Target sequence, peptide deformylase from Planctomycetota: MEADPQSLEIVIHPHEVLRQQAEPVAAVTDEVRGVAGRMIELMHEAPGVGLAAPQVGLSWRLFVVNATGEPGDDVVFINPRFIELGRDQDVYDEGCLSLPEITVNVRRPTRAVIEAQGLDGEVFRLESDEFPARVWQHEYDHLDGVLIIDKMSPTDRIANRVALKALEEG

Starting sequence, an 84-residue minibinder: QKPESIEAFKEEFSEFVRKFKKSTGNPFLRYRLLARFIIEFIRKFEDDPDFREEIFEDLKDKAKKHNSSPYEQLLYIFRVYEKR

A model of the two together, with the target as the first chain:
């Protein structure tokens, strides 16, 4: 059964797919391209700077990023892997489209080198020591079933208690 | 209208970020609103590289001081659109 891009919607925690280990994309087919295109639309409509396939109900190792908000700056990452993560770290607040009203202060490496396939199936490599590196790591976490609520400090747990309880109790 | 000085820019930008943070807690959802503000400013002062550099340093200081992804995103956007 092929995924229907037009039926995709952003799923909200505690949807079970958000906690799954996503599977590699075997081939970059028209189905994969259609899903990526729809994910880009959903990311912009939200709006957001990134969206992972688990967030639209698909357990695929695929995410999309647009770090500037400009039309034409969308990048699709299929079967991504980090070649390098820097030793230096910074803490910044993060949010998630699948966790409305949740904000977490997350410590991450400031620099990353990432490899992935694009929509043409070809491998590409990107490096950044700026905002995109943080976005890539955030979206990559989704592929391993990791959410920013897993990274809350005690202070963050208190600050998010009401909103998180509301999400989990429906 | 648009800021006429660095001080006016800093005040208007700080107020915008403060108001936006109060209405939403998700910094990843704020990027479009903030990006338009900074891009229009950079375009307005395109011919004054010293002025743009001062704004860049202020954004960098604010990003570290406030531990805030909106400022980090704006630093990245600034670098993308920077001209010398």
């Amino acid at each position: 059964m092929e995924a229907d891009p037009q039926s995709l919607e952003i799923v909200i925690h505690p949807h079970e797919v958000l906690r799954q280990q996503a599977e590699p994309v075997a081939a970059v087919t028209d189905e994969v391209r259609g899903v990526a295109g729809r994910m880009i639309e959903l990311m912009h409509e939200a709006p957001g700077v990134g969206l992972a396939a688990p967030q639209v109900g698909l357990s695929w190792r695929l995410f999309v990023v647009n770090a500037t908000g400009e039309p034409g700056d969308d990048v699709v990452f299929i079967n991504p892997r980090f070649i390098e993560l820097g030793r230096d770290q910074d803490v910044y607040d993060e949010g998630c489209l699948s966790l409305p009203e949740i904000t977490v202060n997350v410590r991450r490496p400031t620099r990353a080198v990432i490899e992935a396939q694009g929509l043409d199936g070809e491998v590409f490599r990107l490096e950044s020591d700026e905002f995109p590196a943080r976005v890539w790591q955030h979206e990559y976490d989704h592929l391993d079933g990791v959410l920013i609520i897993d990274k809350m400090s005690p202070t963050d747990r208190i600050a998010n208690r009401v909103a998180l309880k509301a999400l989990e109790e429906g | 209208q648009k800021p006429e000085s660095i001080e006016a820019f800093k005040e208007e930008f700080s107020e915008f970020v403060r108001k936006f943070k109060k209405s939403t807690g998700n910094p990843f959802l704020r990027y479009r609103l903030l990006a338009r503000f900074i891009i229009e400013f950079i375009r307005k002062f395109e011919d004054d590289p010293d002025f743009r550099e001062e704004i860049f340093e202020d954004l960098k200081d604010k990003a570290k001081k406030h531990n805030s992804s909106p400022y980090e995103q704006l630093l990245y956007i600034f670098r993308v659109y920077e001209k010398r």

The site on the target combines loops, including Pro47 to Val49 and Asn66 to Glu70, a strand from Val91 to Glu94, and helical residues such as Phe131 and His138. All structures and binding outcomes here are computational estimates, and none has been measured. The starting design has no reliably predicted pose and serves as the current lead until a variant outranks it.

## Variant 1: F28R

F28R replaces an aromatic ring in the binder's second helix with a long, positive side chain. Without a dependable pose, Phe28 has no assignable contacts. The variant ranks about level with the start and is not kept. Its placement is still uncertain, so the tie says little about this position.

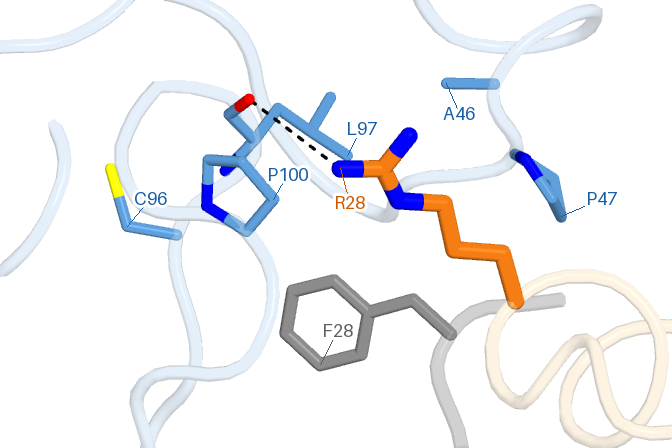
F28R near target Pro47, Cys96 and Leu97, with the old binder overlaid on the new pose; old side chains are gray, new ones orange and target residues blue. Each close-up shows one of several predicted models, with close polar atoms joined by dashes; a bond that most other predictions lack is treated as absent in the text.

## Variant 2: Y31S, R32H, S68H

Y31S and R32H shorten two side chains in the second helix, while S68H enlarges one in a loop. None of the old residues has known partners. The score is essentially unchanged, no clear pose emerges, and the start remains the current lead.

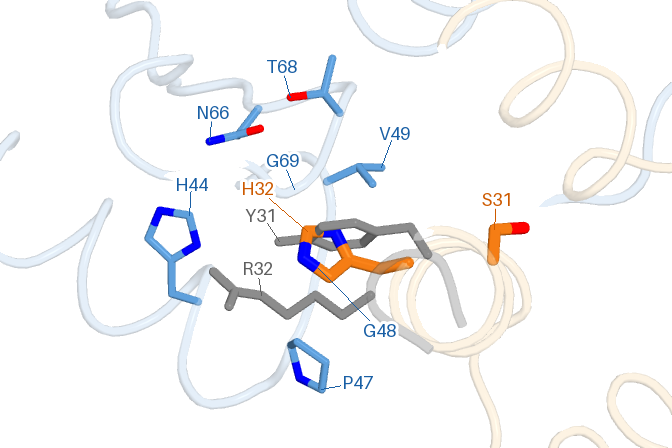
Y31S and R32H near target His44, Pro47, Val49 and Thr68.

## Variant 3: F28H, Y76R

F28H and Y76R make two aromatic positions more polar, in the second and fourth helices respectively. Again, the original contacts are unknown. The variant ranks worse and is dropped. It too lacks a trustworthy pose, so contacts cannot explain the decline.

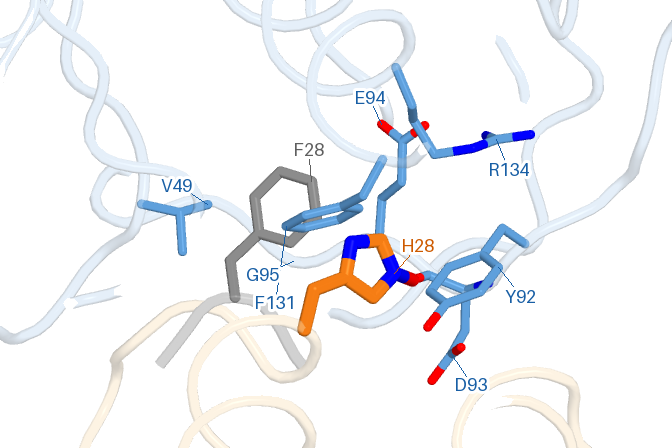
F28H near target Val49, Glu94 and Phe131.

## Variant 4: E72H, I77V

In the fourth helix, E72H exchanges an acid for an imidazole ring and I77V removes one carbon. Neither old residue can be placed against the target. This variant comes out ahead in the prediction and becomes the current lead.

A pose is now defined. His72 rests against target Tyr92, Phe131 and Arg134 and hydrogen-bonds to the backbone of that phenylalanine, while Val77 touches target Thr68. Histidine plausibly suits an aromatic patch flanked by acids better than glutamate does, although the two substitutions are not tested separately.

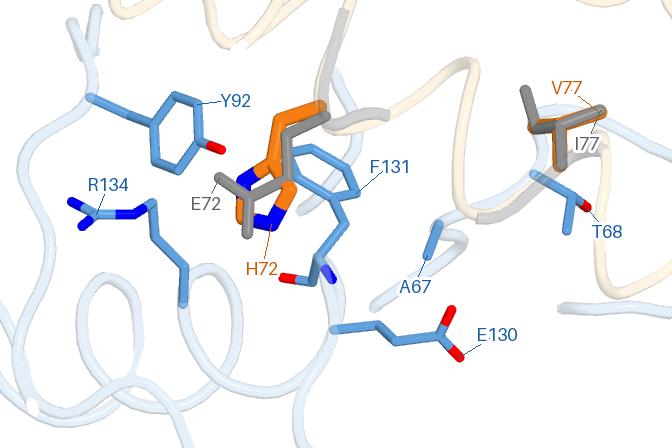
E72H and I77V with target Thr68, Tyr92, Phe131 and Arg134.

## Variant 5: L29T, Y31A, R43K

L29T, Y31A and R43K all lie in the second helix. Leu29 only grazes target Pro47, Tyr31 leans on target Val49, and Arg43 has no lasting partner. The variant is superior by the score, and all three substitutions are carried forward.

Thr29 lies against target Pro47 and hydrogen-bonds to its backbone; Ala31 and Lys43 make no persistent contact. Binder residues 25 to 27 gain contacts with target Thr103, Gly95 and Asp93, while the fourth helix gives up a few. A new polar anchor and less bulk may let the second helix seat better, but the credit cannot be divided.

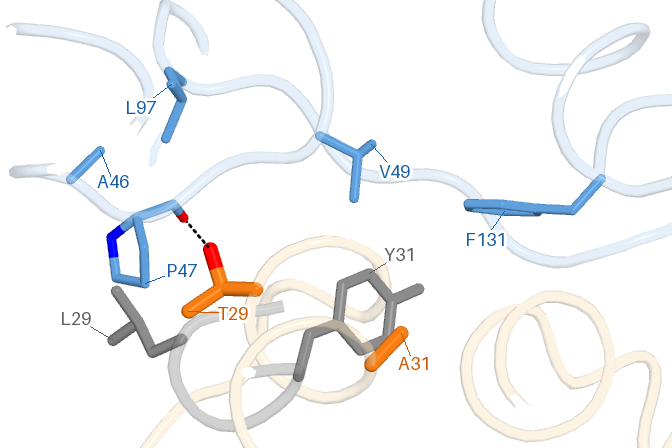
Y31A and L29T beside target Pro47, Val49 and Phe131.

## Variant 6: N26Q, N67I

N26Q and N67I alter two binder loops. Asn26 touches target Gly95, and Asn67 contacts target Val91 while pairing backbone to backbone with target Asp93. The variant ranks far lower, loses its defined pose and is discarded. Asparagine can support turn conformations that isoleucine adopts poorly, so a distorted loop is one possibility, though the longer Gln26 could also be responsible.

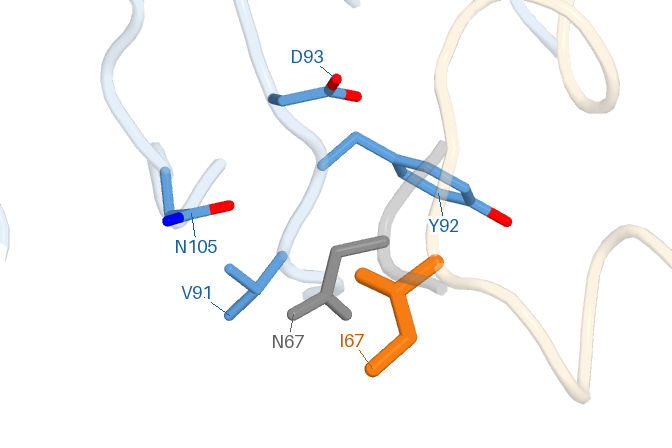
N67I beside target Val91, Tyr92 and Asp93.

## Variant 7: Y76L, R84N

Y76L changes a tyrosine that lies across target Ala67, Thr68, Glu130 and Pro132. R84N replaces the binder's last residue, which forms a salt bridge with target Asp73. The variant falls far behind in the prediction, and the current lead stands. No reliable pose survives, perhaps because a broad ring and a charge pair are removed together.

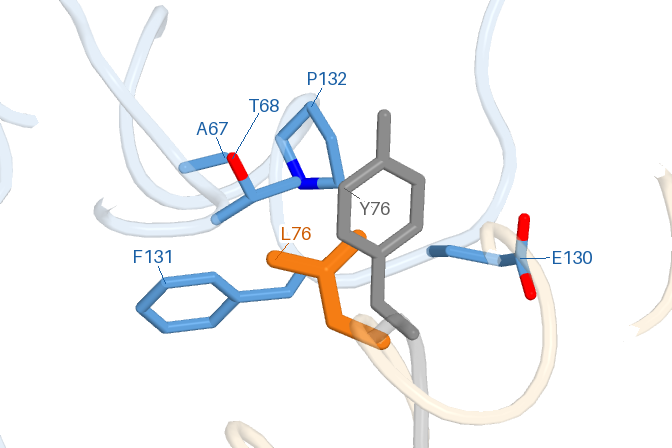
Y76L overlaid on the earlier design's pose, near target Ala67, Glu130 and Pro132.

## Variant 8: T29Y, S69Y, Y76N

T29Y and S69Y enlarge two small hydroxyl-bearing residues, and Y76N shrinks the ring beside target Pro132. Thr29 hydrogen-bonds to the backbone of target Pro47, and Ser69, in the fourth helix, hydrogen-bonds with target Asp93. The variant is markedly inferior by the score and is set aside. Its placement becomes uncertain, which could reflect crowding at the two small positions, lost packing at the third, or both.

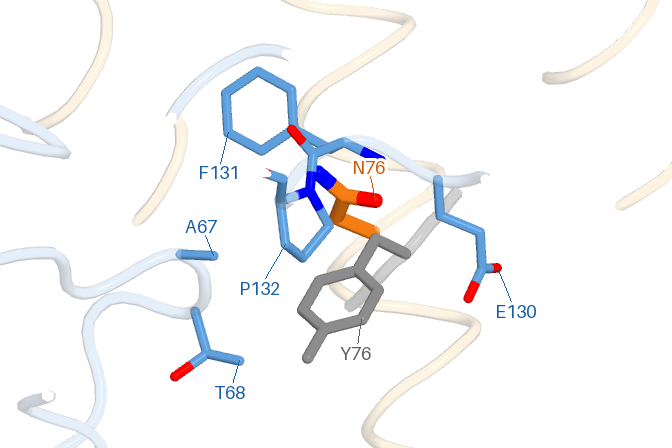
Y76N overlaid on the earlier design's pose, near target Thr68, Glu130 and Pro132.

## Variant 9: R30Y, Y76I, R79N

R30Y and R79N remove salt bridges to target Asp93 and Glu130 respectively, while Y76I puts a branched side chain in place of the ring against target Ala67 and Pro132. The variant ranks much worse and is not retained. The pose is again unresolved. Losing positive charge opposite an acidic surface may contribute, but cannot be separated from losing Tyr76.

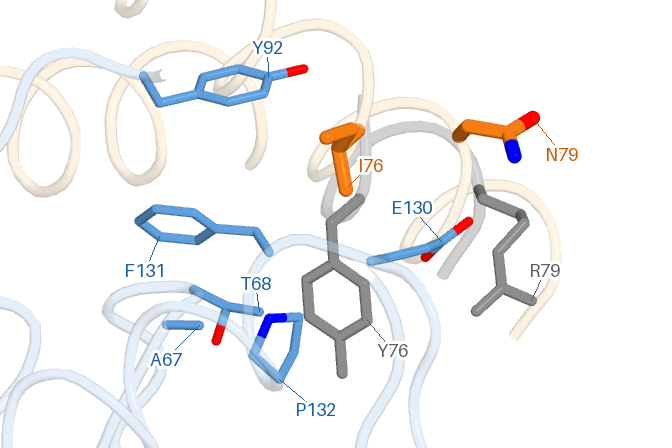
Y76I and R79N near target Ala67, Glu130 and Pro132.

## Variant 10: P27N, R79S

P27N replaces a proline at the start of the second helix that nestles against target Asp93, Glu94, Gly95 and Thr103. R79S shortens the arginine paired with target Glu130. The variant ranks lower, leaving the current lead in place.

Asn27 hydrogen-bonds to target Asp93 and Ser79 to target Glu130, but the proline's packing disappears, as do the salt bridges from binder positions 30 and 79. The new hydrogen bonds apparently do not make up for lost rigidity, packing and charge pairing.

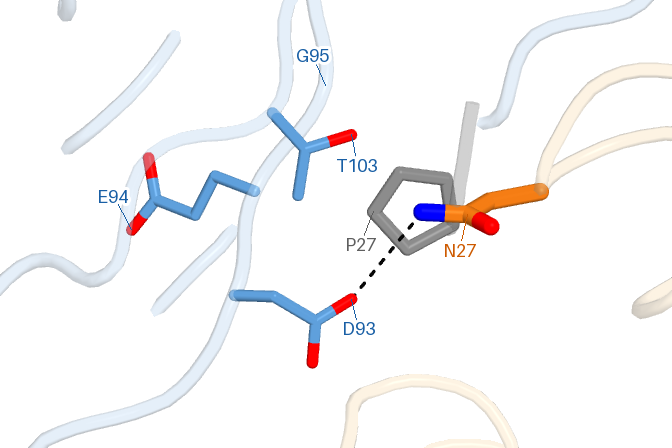
P27N beside target Asp93, Glu94, Gly95 and Thr103.

## Variant 11: Q73N

Q73N shortens an amide side chain in the fourth helix by one methylene. Gln73 hydrogen-bonds to the backbone of target Ala67 and touches target Phe131. The variant ranks higher and takes over as the current lead.

Asn73 keeps both interactions. Binder Ala31 and Ser69 now reach target Phe131, and Ala35 meets target Thr68, although Asn67 and Tyr76 lose some contacts. This lone substitution accounts for the gain, probably by letting both helices settle closer around the target's phenylalanine.

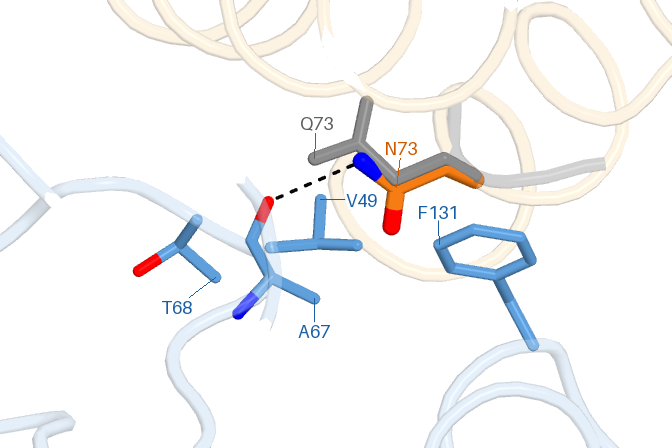
Q73N with target Ala67, Thr68 and Phe131.

## Variant 12: R32L, A35V, Y76F

R32L replaces an arginine that spans target His44, Pro47, Gly48 and Gly69, hydrogen-bonding to the histidine and to the backbone of target Gly48. A35V adds bulk against target Thr68, and Y76F removes the hydroxyl from the ring beside target Pro132. The variant comes out far behind in the prediction and is dropped.

Val35 and Phe76 keep their predecessors' partners. Leu32 touches target residues 47 to 49 but cannot make the arginine's hydrogen bonds, and several nearby contacts also vanish. R32L is therefore the likeliest cause, though it is not isolated.

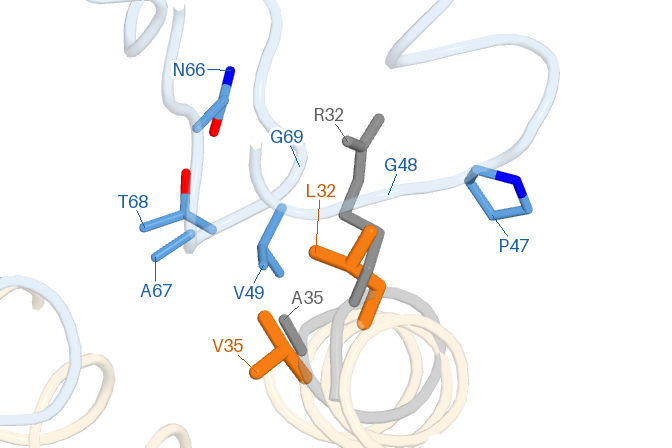
R32L and A35V with target Pro47, Gly48, Val49 and Thr68.

## Variant 13: F28N

F28N substitutes a small amide for the ring now seated among target Val49, Glu94, Phe131 and His138. The variant is greatly inferior by the score, so Phe28 stays.

Asn28 touches target Gly48 and hydrogen-bonds to the backbone of target Val49 and Gly50, abandoning the ring's other partners. Filling this pocket seems to matter more than adding polar bonds. The earlier tie for F28R is no contradiction, since that comparison involved no defined pose to disrupt.

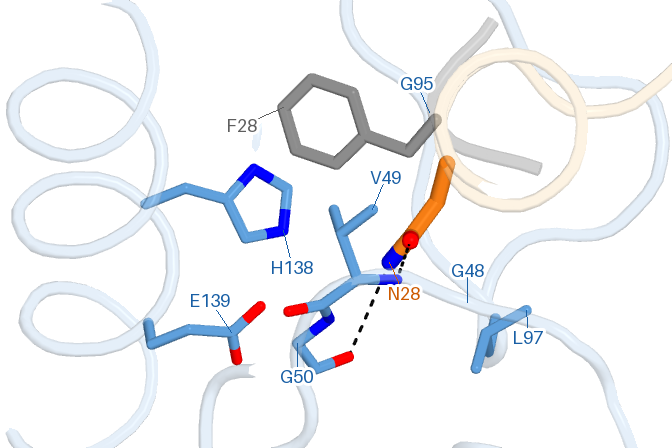
F28N with target Gly48, Val49, Gly50 and His138.

## Variant 14: Y81H

Y81H installs a smaller ring late in the fourth helix, where Tyr81 contacts and hydrogen-bonds to target Glu70. The variant ranks about the same, and the current lead is retained. His81 has no stable partner, while binder Asn67 regains contacts with the target strand. The tyrosine's contribution may be modest, or offset by that adjustment.

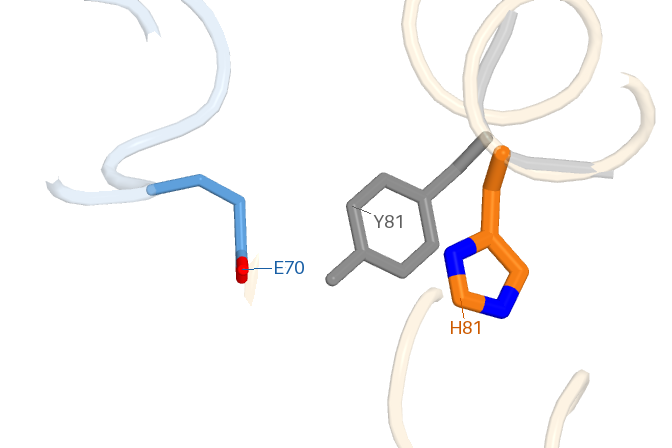
Y81H beside target Glu70.

## Variant 15: S69K, Y76H, R79H

S69K, Y76H and R79H all fall in the fourth helix. Ser69 hydrogen-bonds with target Asp93 and touches target Phe131, Tyr76 covers target Ala67, Glu130 and Pro132, and Arg79 pairs with target Glu130. The variant ranks far worse and is discarded. No dependable pose remains, plausibly because three contact points on one helix change at once.

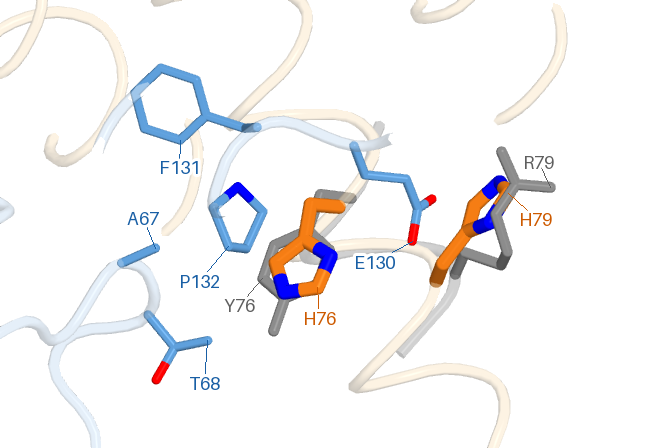
Y76H and R79H overlaid on the earlier design's pose, near target Glu130 and Pro132.

## Variant 16: S69E

S69E alone replaces the serine that hydrogen-bonds with target Asp93, through both residues' backbones, and touches target Phe131. The variant ranks much lower and is not kept.

Glu69 lies against target Tyr92, loses those hydrogen bonds and brings its negative charge close to target Asp93. Repulsion is a likely factor. Variants carrying tyrosine or lysine here also fare poorly, albeit with other substitutions, so small size may matter as well.

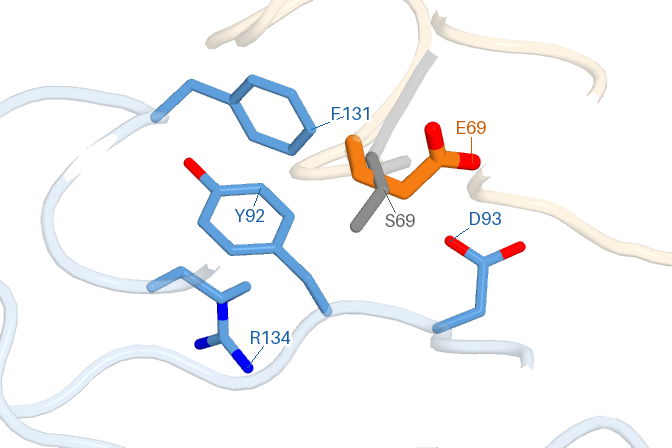
S69E with target Tyr92, Asp93 and Phe131.

## Variant 17: G25T, I39V, D48K

G25T changes a loop glycine whose backbone hydrogen-bonds to target Thr103. I39V trims a second-helix residue touching target Glu70, and D48K reverses the charge of a loop residue with no regular target contact. The variant ranks better and becomes the current lead.

Thr25 hydrogen-bonds to target Glu101 instead, Val39 still touches target Glu70, and Lys48 remains without a partner. Binder Arg30 loses its salt bridge to target Asp93. The new hydrogen bond or a more positive binder could explain the gain, but neither is tested alone.

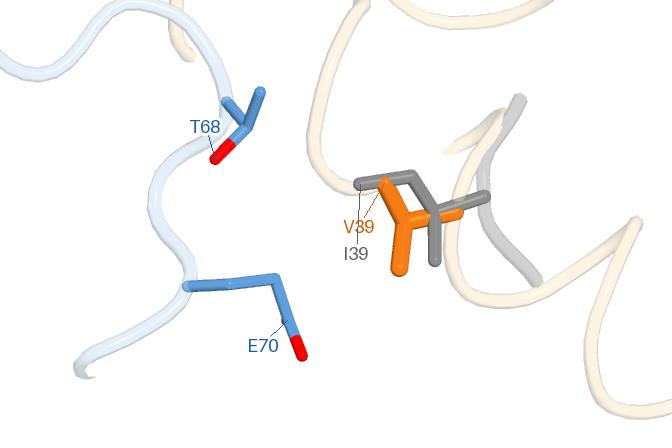
I39V with target Thr68 and Glu70.

## What the predictions favor

Variant 17 is the best design overall, ranking far above the start with a confidently predicted interface. It carries G25T, L29T, Y31A, I39V, R43K, D48K, E72H, Q73N and I77V.

Final sequence: QKPESIEAFKEEFSEFVRKFKKSTTNPFTRARLLARFIVEFIKKFEDKPDFREEIFEDLKDKAKKHNSSPYHNLLYVFRVYEKR

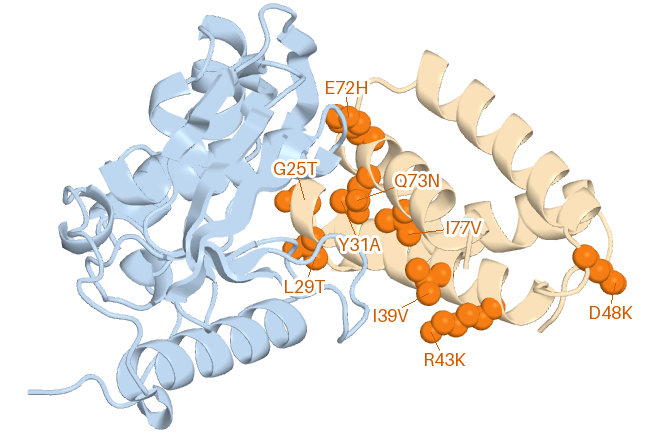
The final complex, with the target pale blue, the binder pale orange and side chains that differ from the start as orange spheres.

The predictions favor two binder helices gathered around target Phe131. Single substitutions give the clearest guidance: a large hydrophobic ring at binder position 28, a small uncharged residue at 69 beside target Asp93, and a short amide at 73 reaching the backbone of target Ala67.

Combined substitutions support, less directly, Pro27 against the target strand, Thr29 and Arg32 bonding to the backbone of target Pro47 and Gly48, and His72 against target Tyr92 and Phe131. Small side chains at binder positions 31 and 77 accompany gains. Every variant replacing Tyr76 ranks lower, though always with other changes. Around the edge, binder Lys43, Arg79 and Arg84 pair with target Glu70, Glu130 and Asp73 respectively, while binder position 81 tolerates histidine.

The changes to avoid, by these predictions, are placing an acid at binder position 69, crowding the small polar anchors, stripping Arg32 of its hydrogen bonds, and trading well-seated rings for small polar side chains.